Interviewer: The target is the delta subunit of formate dehydrogenase from Halomonadaceae: MALQQDEHLVRMVNQIAANLGGGRDEVQAVESIRNHVEKFWARSMKQRLIASLAKDDNELAPLARLATQQLAERQAQKER

The starting binder is an antibody Fv: VH: QVQLQQSGPELVRPGVSVKISCKGSGHTSKYSPIHWVRQSHVKSLEWIGVILLFVGLTNYNQRFKGKATMTVDKSSSTAYLELARLTSEDSAIYYCSRLDSSGRRRLRYWGQGTTLTVSS VL: DIMLTQSPLSLPVSLGDQASISCRSSQGLQSSSGIYKLEWYLQKPGQSPKLLIYKVSNRVSGVPDRFSGSGSGTDFILKISRVEAEDLGVYYCFQTFSDPYTFGGGTKLEIK

The two are predicted to dock like this:
């Protein structure tokens, strides 16, 4: 049940990555994707997206994966 | 080449706790999840859970909640599995395993295993 | 929990034979994106398990092409076209579709 909900969030961020990643260098694309998720997604959605990084077969697209890792690092720093 | 080195075998009495370590060496990715799996003669291979080394995020098999606690030490690239209130049913070989995905390749590494014997 | 049932439990072969190992899941293993979350492992005596096949049919780098995986829905098969001595051991299927992840009970490939 929870894994299927996380699949939905993964598909959403992959689509965001497809929309924001075109024609940009990787650093700018990753930051744009991460910034979009940080600004517009609810806290619980962000936490569940970050949790998907624990799954080997999370199906995150390359840019979405990098953006999600960046999001996780920023959230871990906030807890210090 | 990635290697996962686990701590040595443990022989303990029931009721105590034990902490098993798994240290990555070589070219390791801090972003790949670390899994814990146990193998007993009775139940064969059982997945215990997974931890993200970099952020300490965990996902446990419900059967092991309260029994197992996974932690990491980021500075030493070491993951830990703590097992509490041991009984003879916890006697098993405990493995850590890590997936390393680079590009389209999928490589899985395993520690050598840590044998835990809980004497009755 | 998803139950993975392997058959046979023991598979005696002669070197050079073809071997087929079955894994049946209590439910489907296909994600909404169409990916089957089923892996195959080999464990040789005294060793850690070794990943052979992921996503039903993808060989890990370095695994010989005599190993092939197939299947869909709930039924999956690992085939070895010409068994060699280094192939002997216990084969496990493993699903990462649903929490908790689960292994099959194993199939021992051994010499007649």
């Amino acid at each position: 049940m929870a894994l299927q909900q996380d699949e939905h969030l993964v598909r959403m961020v992959n689509q965001i990555a497809a929309n924001l990643g075109g024609g940009r260098d990787e650093v700018q694309a990753v930051e744009s994707i991460r910034n979009h998720v940080e600004k517009f997604w609810a806290r619980s959605m962000k936490q569940r997206l970050i949790a998907s990084l624990a799954k080997d077969d999370n199906e995150l697209a390359p840019l979405a994966r990098l953006a999600t890792q960046q999001l996780a690092e920023r959230q871990a720093q906030k807890e210090r | 080449q990635v290697q996962l080195q686990q701590s040595g075998p443990e022989l303990v009495r029931p009721g105590v706790s034990v902490k098993i370590s798994c240290k990555g060496s070589g070219h390791t990715s801090k972003y790949s999840p670390i899994h814990w799996v146990r193998q007993s003669h009775v139940k064969s291979l059982e997945w215990i859970g997974v931890i993200l080394l970099f952020v300490g995020l965990t996902n446990y098999n419900q059967r092991f909640k309260g029994k197992a606690t996974m932690t990491v030490d980021k500075s030493s690239s070491t993951a830990y599995l703590e097992l509490a209130r041991l009984t003879s049913e916890d006697s098993a070989i405990y493995y850590c395993s890590r997936l390393d995905s680079s590009g389209r390749r999928r490589l899985r590494y395993w520690g050598q295993g840590t044998t835990l014997t809980v004497s009755s | 929990d998803i139950m993975l049932t392997q058959s046979p439990l023991s598979l005696p072969v002669s070197l050079g034979d073809q071997a087929s190992i079955s894994c049946r899941s209590s439910q489907g293993l296909q994600s909404s994106s169409g990916i089957y979350k089923l892996e195959w492992y080999l464990q040789k005596p005294g060793q850690s398990p070794k990943l052979l096949i992921y996503k039903v049919s993808n060989r890990v780098s370095g695994v010989p092409d005599r190993f092939s995986g197939s299947g869909s829905g709930t039924d999956f098969i690992l085939k070895i076209s010409r068994v060699e001595a280094e192939d002997l051991g216990v084969y496990y299927c493993f699903q990462t579709f649903s929490d908790p992840y689960t292994f099959g009970g194993g199939t021992k490939l051994e010499i007649k």

Where does it sit?

Designer: Across a loop spanning Lys55 to Glu59, rich in acidic residues, and the helices around it. H: and L: mark the binder's heavy and light chains, each numbered sequentially; target residues have no prefix. All structures and effects here come from prediction, with no binding measured.

Interviewer: What does leucine in place of L:Ser32, in CDR-L1, do?

Designer: It is predicted to be advantageous, and becomes the current lead. Serine hydrogen-bonds to Glu7 and Arg11. Leucine packs against both while keeping a backbone hydrogen bond to Glu7. Even charged side chains have nonpolar stems, which leucine probably exploits.

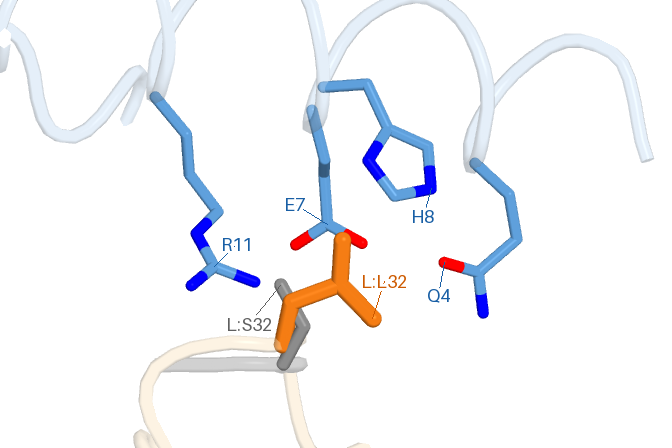
Leucine in place of L:Ser32 near Glu7 and Arg11, with the old side chain gray, the new one orange and target residues blue. The close-ups each come from a single predicted structure, whose polar contacts are dashed; only those that persist from model to model count as bonds in the text.

Interviewer: And leucine in place of H:Phe54, in CDR-H2?

Designer: Predicted affinity decreases, so phenylalanine stays. Its ring lies across Gln69, Ala72 and Glu73, whereas leucine reaches only Glu73, and neighboring H:Val55 loses packing too. This helix seems to suit a broad side chain.

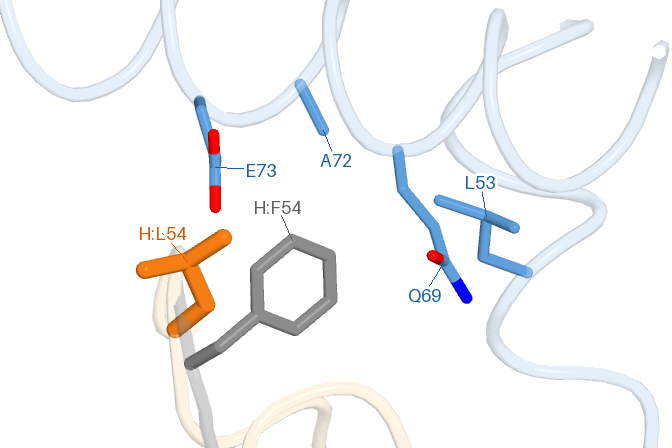
Leucine in place of H:Phe54, with Gln69, Ala72 and Glu73.

Interviewer: What about lysine in place of H:Pro33, with aspartate in place of H:Arg108?

Designer: The pair is predicted to be tolerated, without gain, and is not kept. Lysine trades proline's packing on Ala54 for hydrogen bonds to the backbone of Leu53 and Lys55. The salt bridge from H:Arg108 to Asp56 disappears, but H:Arg106 forms one instead, perhaps compensating.

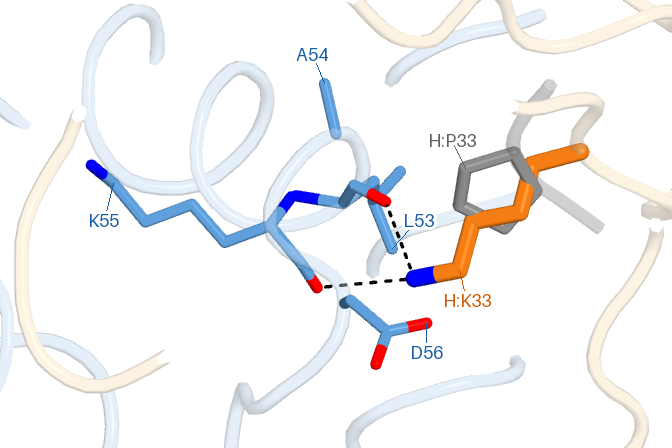
Lysine in place of H:Pro33, with Leu53, Ala54 and Lys55.

Interviewer: Methionine in place of L:Leu32, and tryptophan in place of L:Tyr101?

Designer: The predicted effect is strongly negative, and both are dropped. In the current lead, leucine covers Glu7 and Arg11 while tyrosine grazes Lys55. This design cannot be placed reliably on the target, so contacts cannot explain the loss.

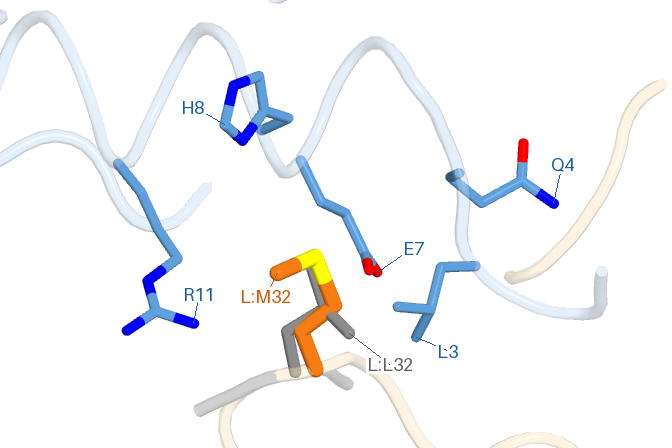
Methionine in place of L:Leu32, with Glu7 and Arg11.

Interviewer: How does valine in place of L:Ile35 fare?

Designer: Predicted affinity is essentially unchanged, and isoleucine stays. The shorter valine gives up most of the packing against Glu59, suggesting that this contact contributes little.

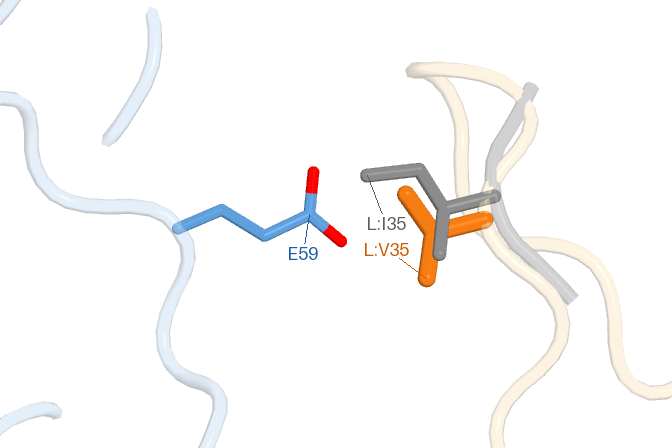
Valine in place of L:Ile35, beside Glu59.

Interviewer: Take asparagine in place of H:Pro33, with tyrosine in place of L:Phe97.

Designer: This design is predicted to bind better and becomes the current lead. Where proline rested on Ala54, asparagine hydrogen-bonds to Asp56 and the Leu53 backbone, supplying donors that proline lacks. Tyrosine packs on Leu3 as phenylalanine did. The new bonds are a plausible cause, though the swaps are not separated.

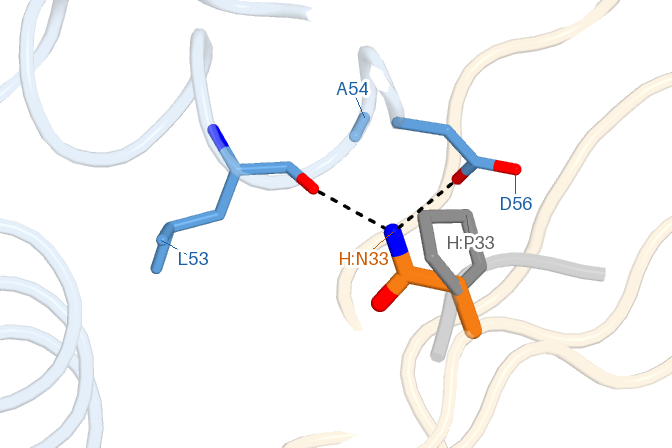
Asparagine in place of H:Pro33, with Leu53, Ala54 and Asp56.

Interviewer: In CDR-H3, what about phenylalanine in place of H:Leu99 and valine in place of H:Asp100?

Designer: Predicted affinity increases, making this the current lead. Phenylalanine packs on Asp56, like leucine, and neither residue at H:100 makes lasting target contact. Elsewhere, L:Leu32 gains packing on His8, and L:Tyr97 a backbone hydrogen bond with Lys55. A larger ring or less negative charge near the acidic loop might help, but the contacts do not settle it.

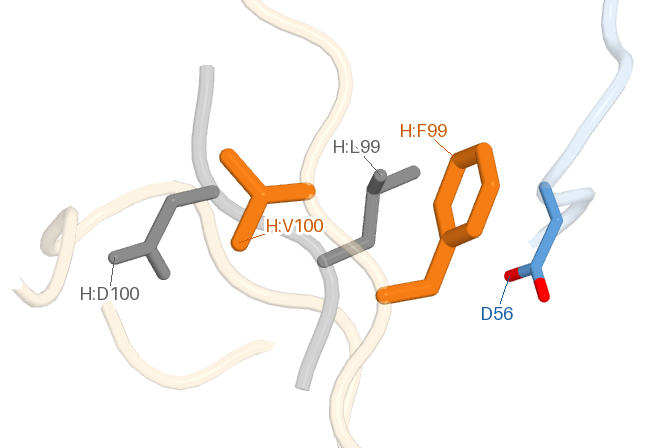
Phenylalanine in place of H:Leu99 and valine in place of H:Asp100, with Asp56.

Interviewer: Arginine in place of H:Tyr31, plus isoleucine in place of H:Val55?

Designer: That is expected to be a weaker binder, and is set aside. Arginine keeps tyrosine's packing on Gln69, but isoleucine touches only Glu73, where valine also reached Ala72 and Ala76. H:Lys30 loses its salt bridge to Glu73, and H:Phe54 its contact with Ala72. The fit along this helix appears looser.

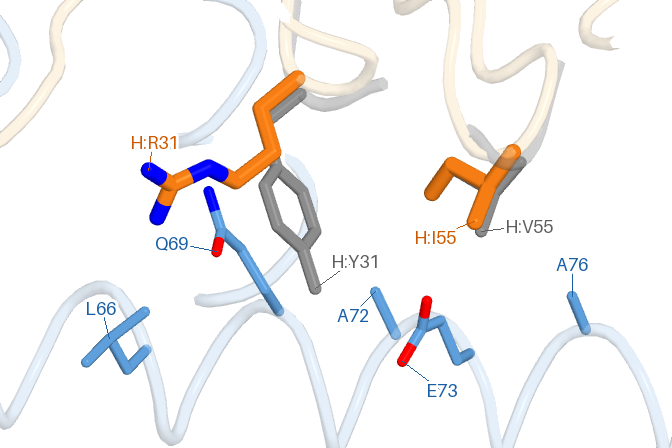
Isoleucine in place of H:Val55 and arginine in place of H:Tyr31, with Gln69, Ala72, Glu73 and Ala76.

Interviewer: What follows from asparagine in place of H:Phe99 and threonine in place of L:Asp99?

Designer: They are predicted to be very damaging, so neither is kept. The ring's packing on Asp56 goes, as does the salt bridge from H:Arg108. Threonine loses only aspartate's glancing contact with Lys55. Weaker support around Asp56 is the likelier explanation.

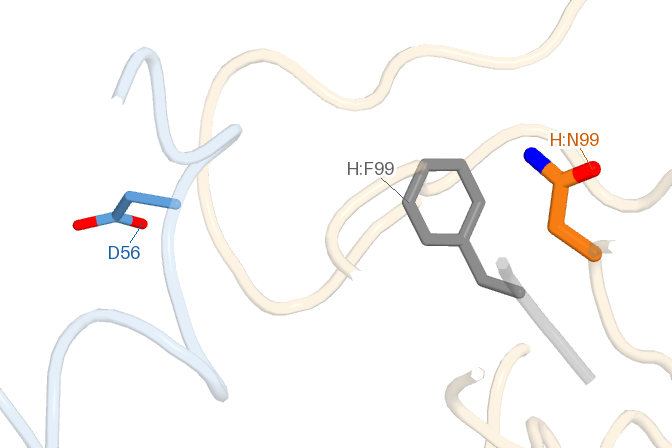
Asparagine in place of H:Phe99, with Asp56.

Interviewer: And leucine in place of H:Asn59, with aspartate in place of L:Ser31?

Designer: The predicted effect is negative, and the current lead stands. Serine hydrogen-bonded to Glu59; aspartate puts a negative charge near both Glu59 and Glu7, probably repelling them. L:Ser33 also loses its bond to Glu59. Leucine gives up only a faint contact with Ala54.

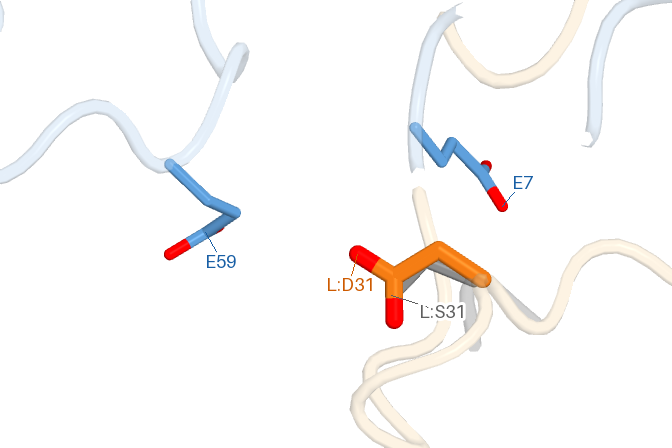
Aspartate in place of L:Ser31, with Glu7 and Glu59.

Interviewer: How about aspartate in place of H:Ser101?

Designer: It is predicted to be tolerated, with no advantage, so serine stays. Serine just brushes Arg65, while aspartate forms a salt bridge and a backbone hydrogen bond with it. However, aspartate also sits near Asp57, and attraction and repulsion may cancel.

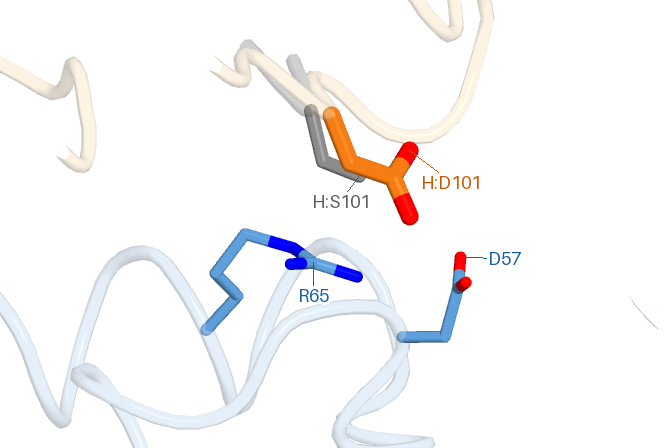
Aspartate in place of H:Ser101, with Asp57 and Arg65.

Interviewer: Alanine in place of H:Asn33, together with aspartate in place of L:Lys37?

Designer: Predicted affinity decreases sharply, and both are discarded. Alanine cannot make asparagine's hydrogen bonds to Leu53 and Asp56. Lysine bonded to the Asp57 backbone and paired with Glu59; aspartate pairs with the target's Lys55 instead. That new bridge apparently cannot replace the lost contacts.

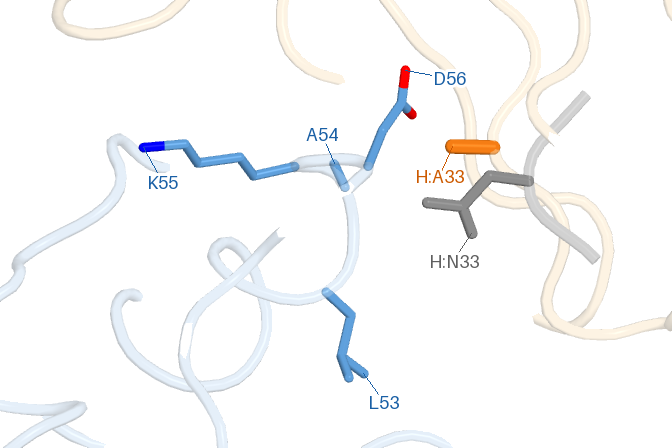
Alanine in place of H:Asn33, with Leu53, Ala54 and Asp56.

Interviewer: What if arginine in place of H:Tyr31 comes with valine in place of H:Leu52?

Designer: This design is predicted to bind worse and is not adopted. Arginine adds a hydrogen bond to Gln69 and a salt bridge to Glu73, but H:Lys30 loses its own bridge there, so little may be gained. Valine keeps leucine's contact with Ala54 but falls short of Leu53. Either swap could be responsible.

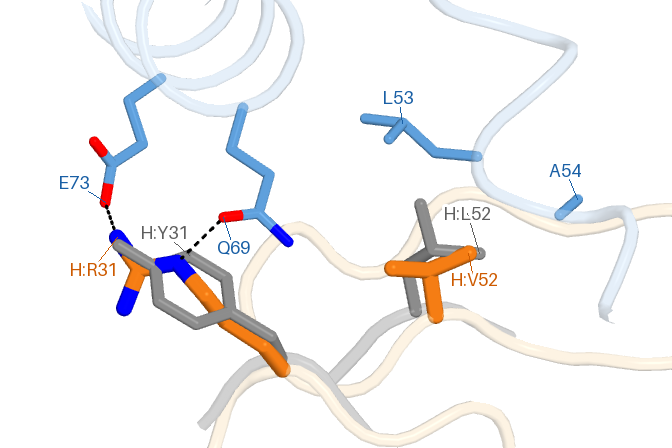
Arginine in place of H:Tyr31 and valine in place of H:Leu52, with Leu53, Ala54, Gln69 and Glu73.

Interviewer: Valine in place of H:Arg108, and methionine in place of L:Ser31?

Designer: A much weaker binder is expected, so the current lead remains. Valine cannot pair with Asp56. Methionine packs on Leu3 and Glu7 instead of bonding to Glu59, and L:Ile35 and L:Lys37 lose their Glu59 contacts too. The hold on the acidic loop seems weakened from both chains.

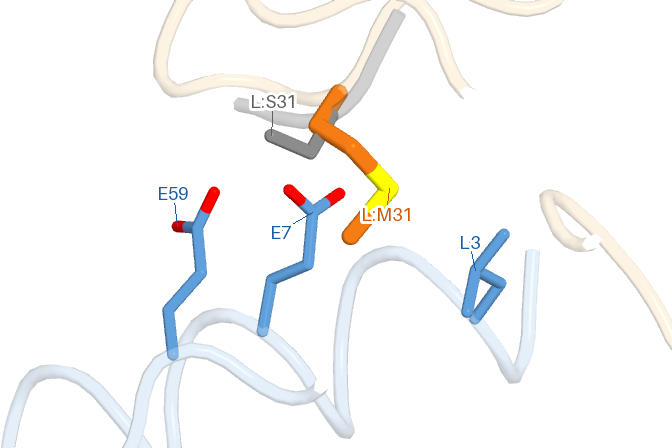
Methionine in place of L:Ser31, with Leu3, Glu7 and Glu59.

Interviewer: And glycine in place of H:Arg108, with glutamate in place of L:Tyr97?

Designer: The predicted effect is strongly negative; neither carries forward. The Asp56 salt bridge goes, and no replacement appears, unlike in the earlier design where H:Arg106 took over. Glutamate loses tyrosine's contacts with Leu3 and Lys55 and sits near Glu7, where repulsion probably adds to the cost.

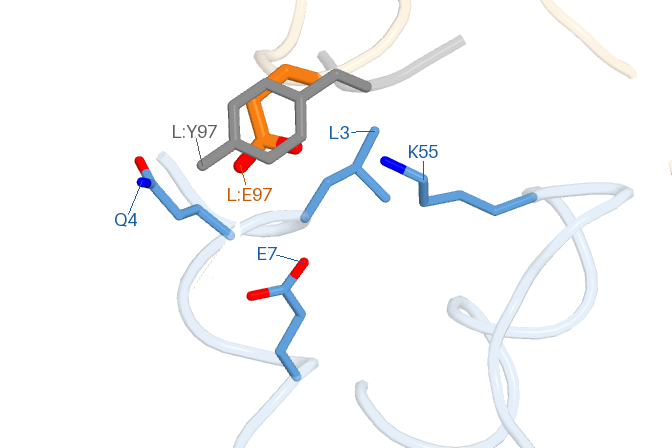
Glutamate in place of L:Tyr97, with Leu3, Glu7 and Lys55.

Interviewer: What about isoleucine in place of H:Val55, with lysine in place of H:Arg106?

Designer: Predicted affinity holds about steady, and the current lead is retained. Here isoleucine keeps valine's packing on Ala72, Glu73 and Ala76, hinting that its earlier loss of contact depended on the accompanying H:Arg31. Lysine forms a salt bridge to Asp57, which arginine only skimmed, without evident benefit.

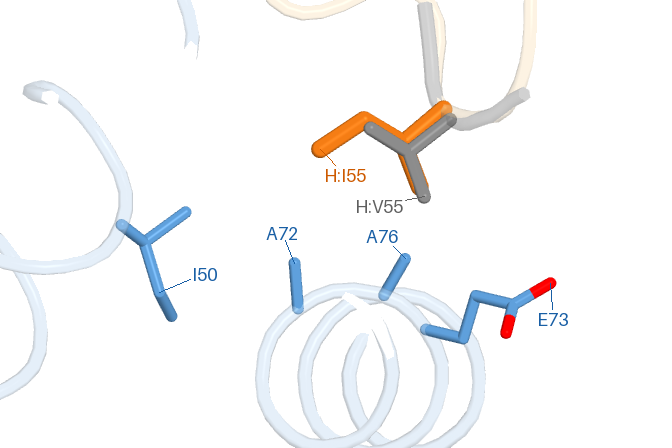
Isoleucine in place of H:Val55, with Ala72, Glu73 and Ala76.

Interviewer: Which design comes out best overall?

Designer: The one carrying L:Leu32, L:Tyr97, H:Asn33, H:Phe99 and H:Val100. It is predicted to bind far better than the start, with a confidently modelled interface: VH: QVQLQQSGPELVRPGVSVKISCKGSGHTSKYSNIHWVRQSHVKSLEWIGVILLFVGLTNYNQRFKGKATMTVDKSSSTAYLELARLTSEDSAIYYCSRFVSSGRRRLRYWGQGTTLTVSS VL: DIMLTQSPLSLPVSLGDQASISCRSSQGLQSLSGIYKLEWYLQKPGQSPKLLIYKVSNRVSGVPDRFSGSGSGTDFILKISRVEAEDLGVYYCFQTYSDPYTFGGGTKLEIK

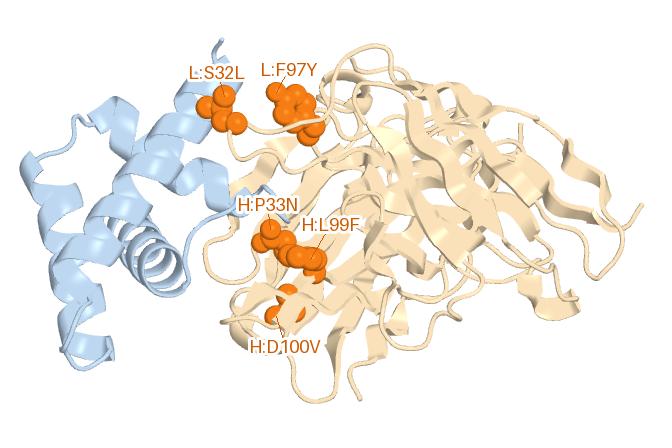
The final complex, with the target pale blue, the binder pale orange and side chains that differ from the start as orange spheres.

Interviewer: So what does this target want from a binder?

Designer: The predictions favor surrounding its acidic loop with hydrogen-bond donors and positive charge: H:Asn33, H:His35 and H:Arg108 at Asp56, and L:Ser31, L:Ser33 and L:Lys37 at Glu59, with a bulky H:Phe99 against Asp56. On the flanks they favor nonpolar packing: L:Leu32 on the first helix, an aromatic L:97 on Leu3, H:Leu52 on Leu53 and Ala54, and H:Phe54 with valine or isoleucine at H:55 around Ala72 and Glu73.

They disfavor acidic side chains at L:31, L:37 and L:97, smaller ones at H:52, H:54 and H:99, and leaving Asp56 without a positive partner, though most of that evidence comes from paired swaps. An added salt bridge offers no predicted gain when it displaces another or brings like charges together.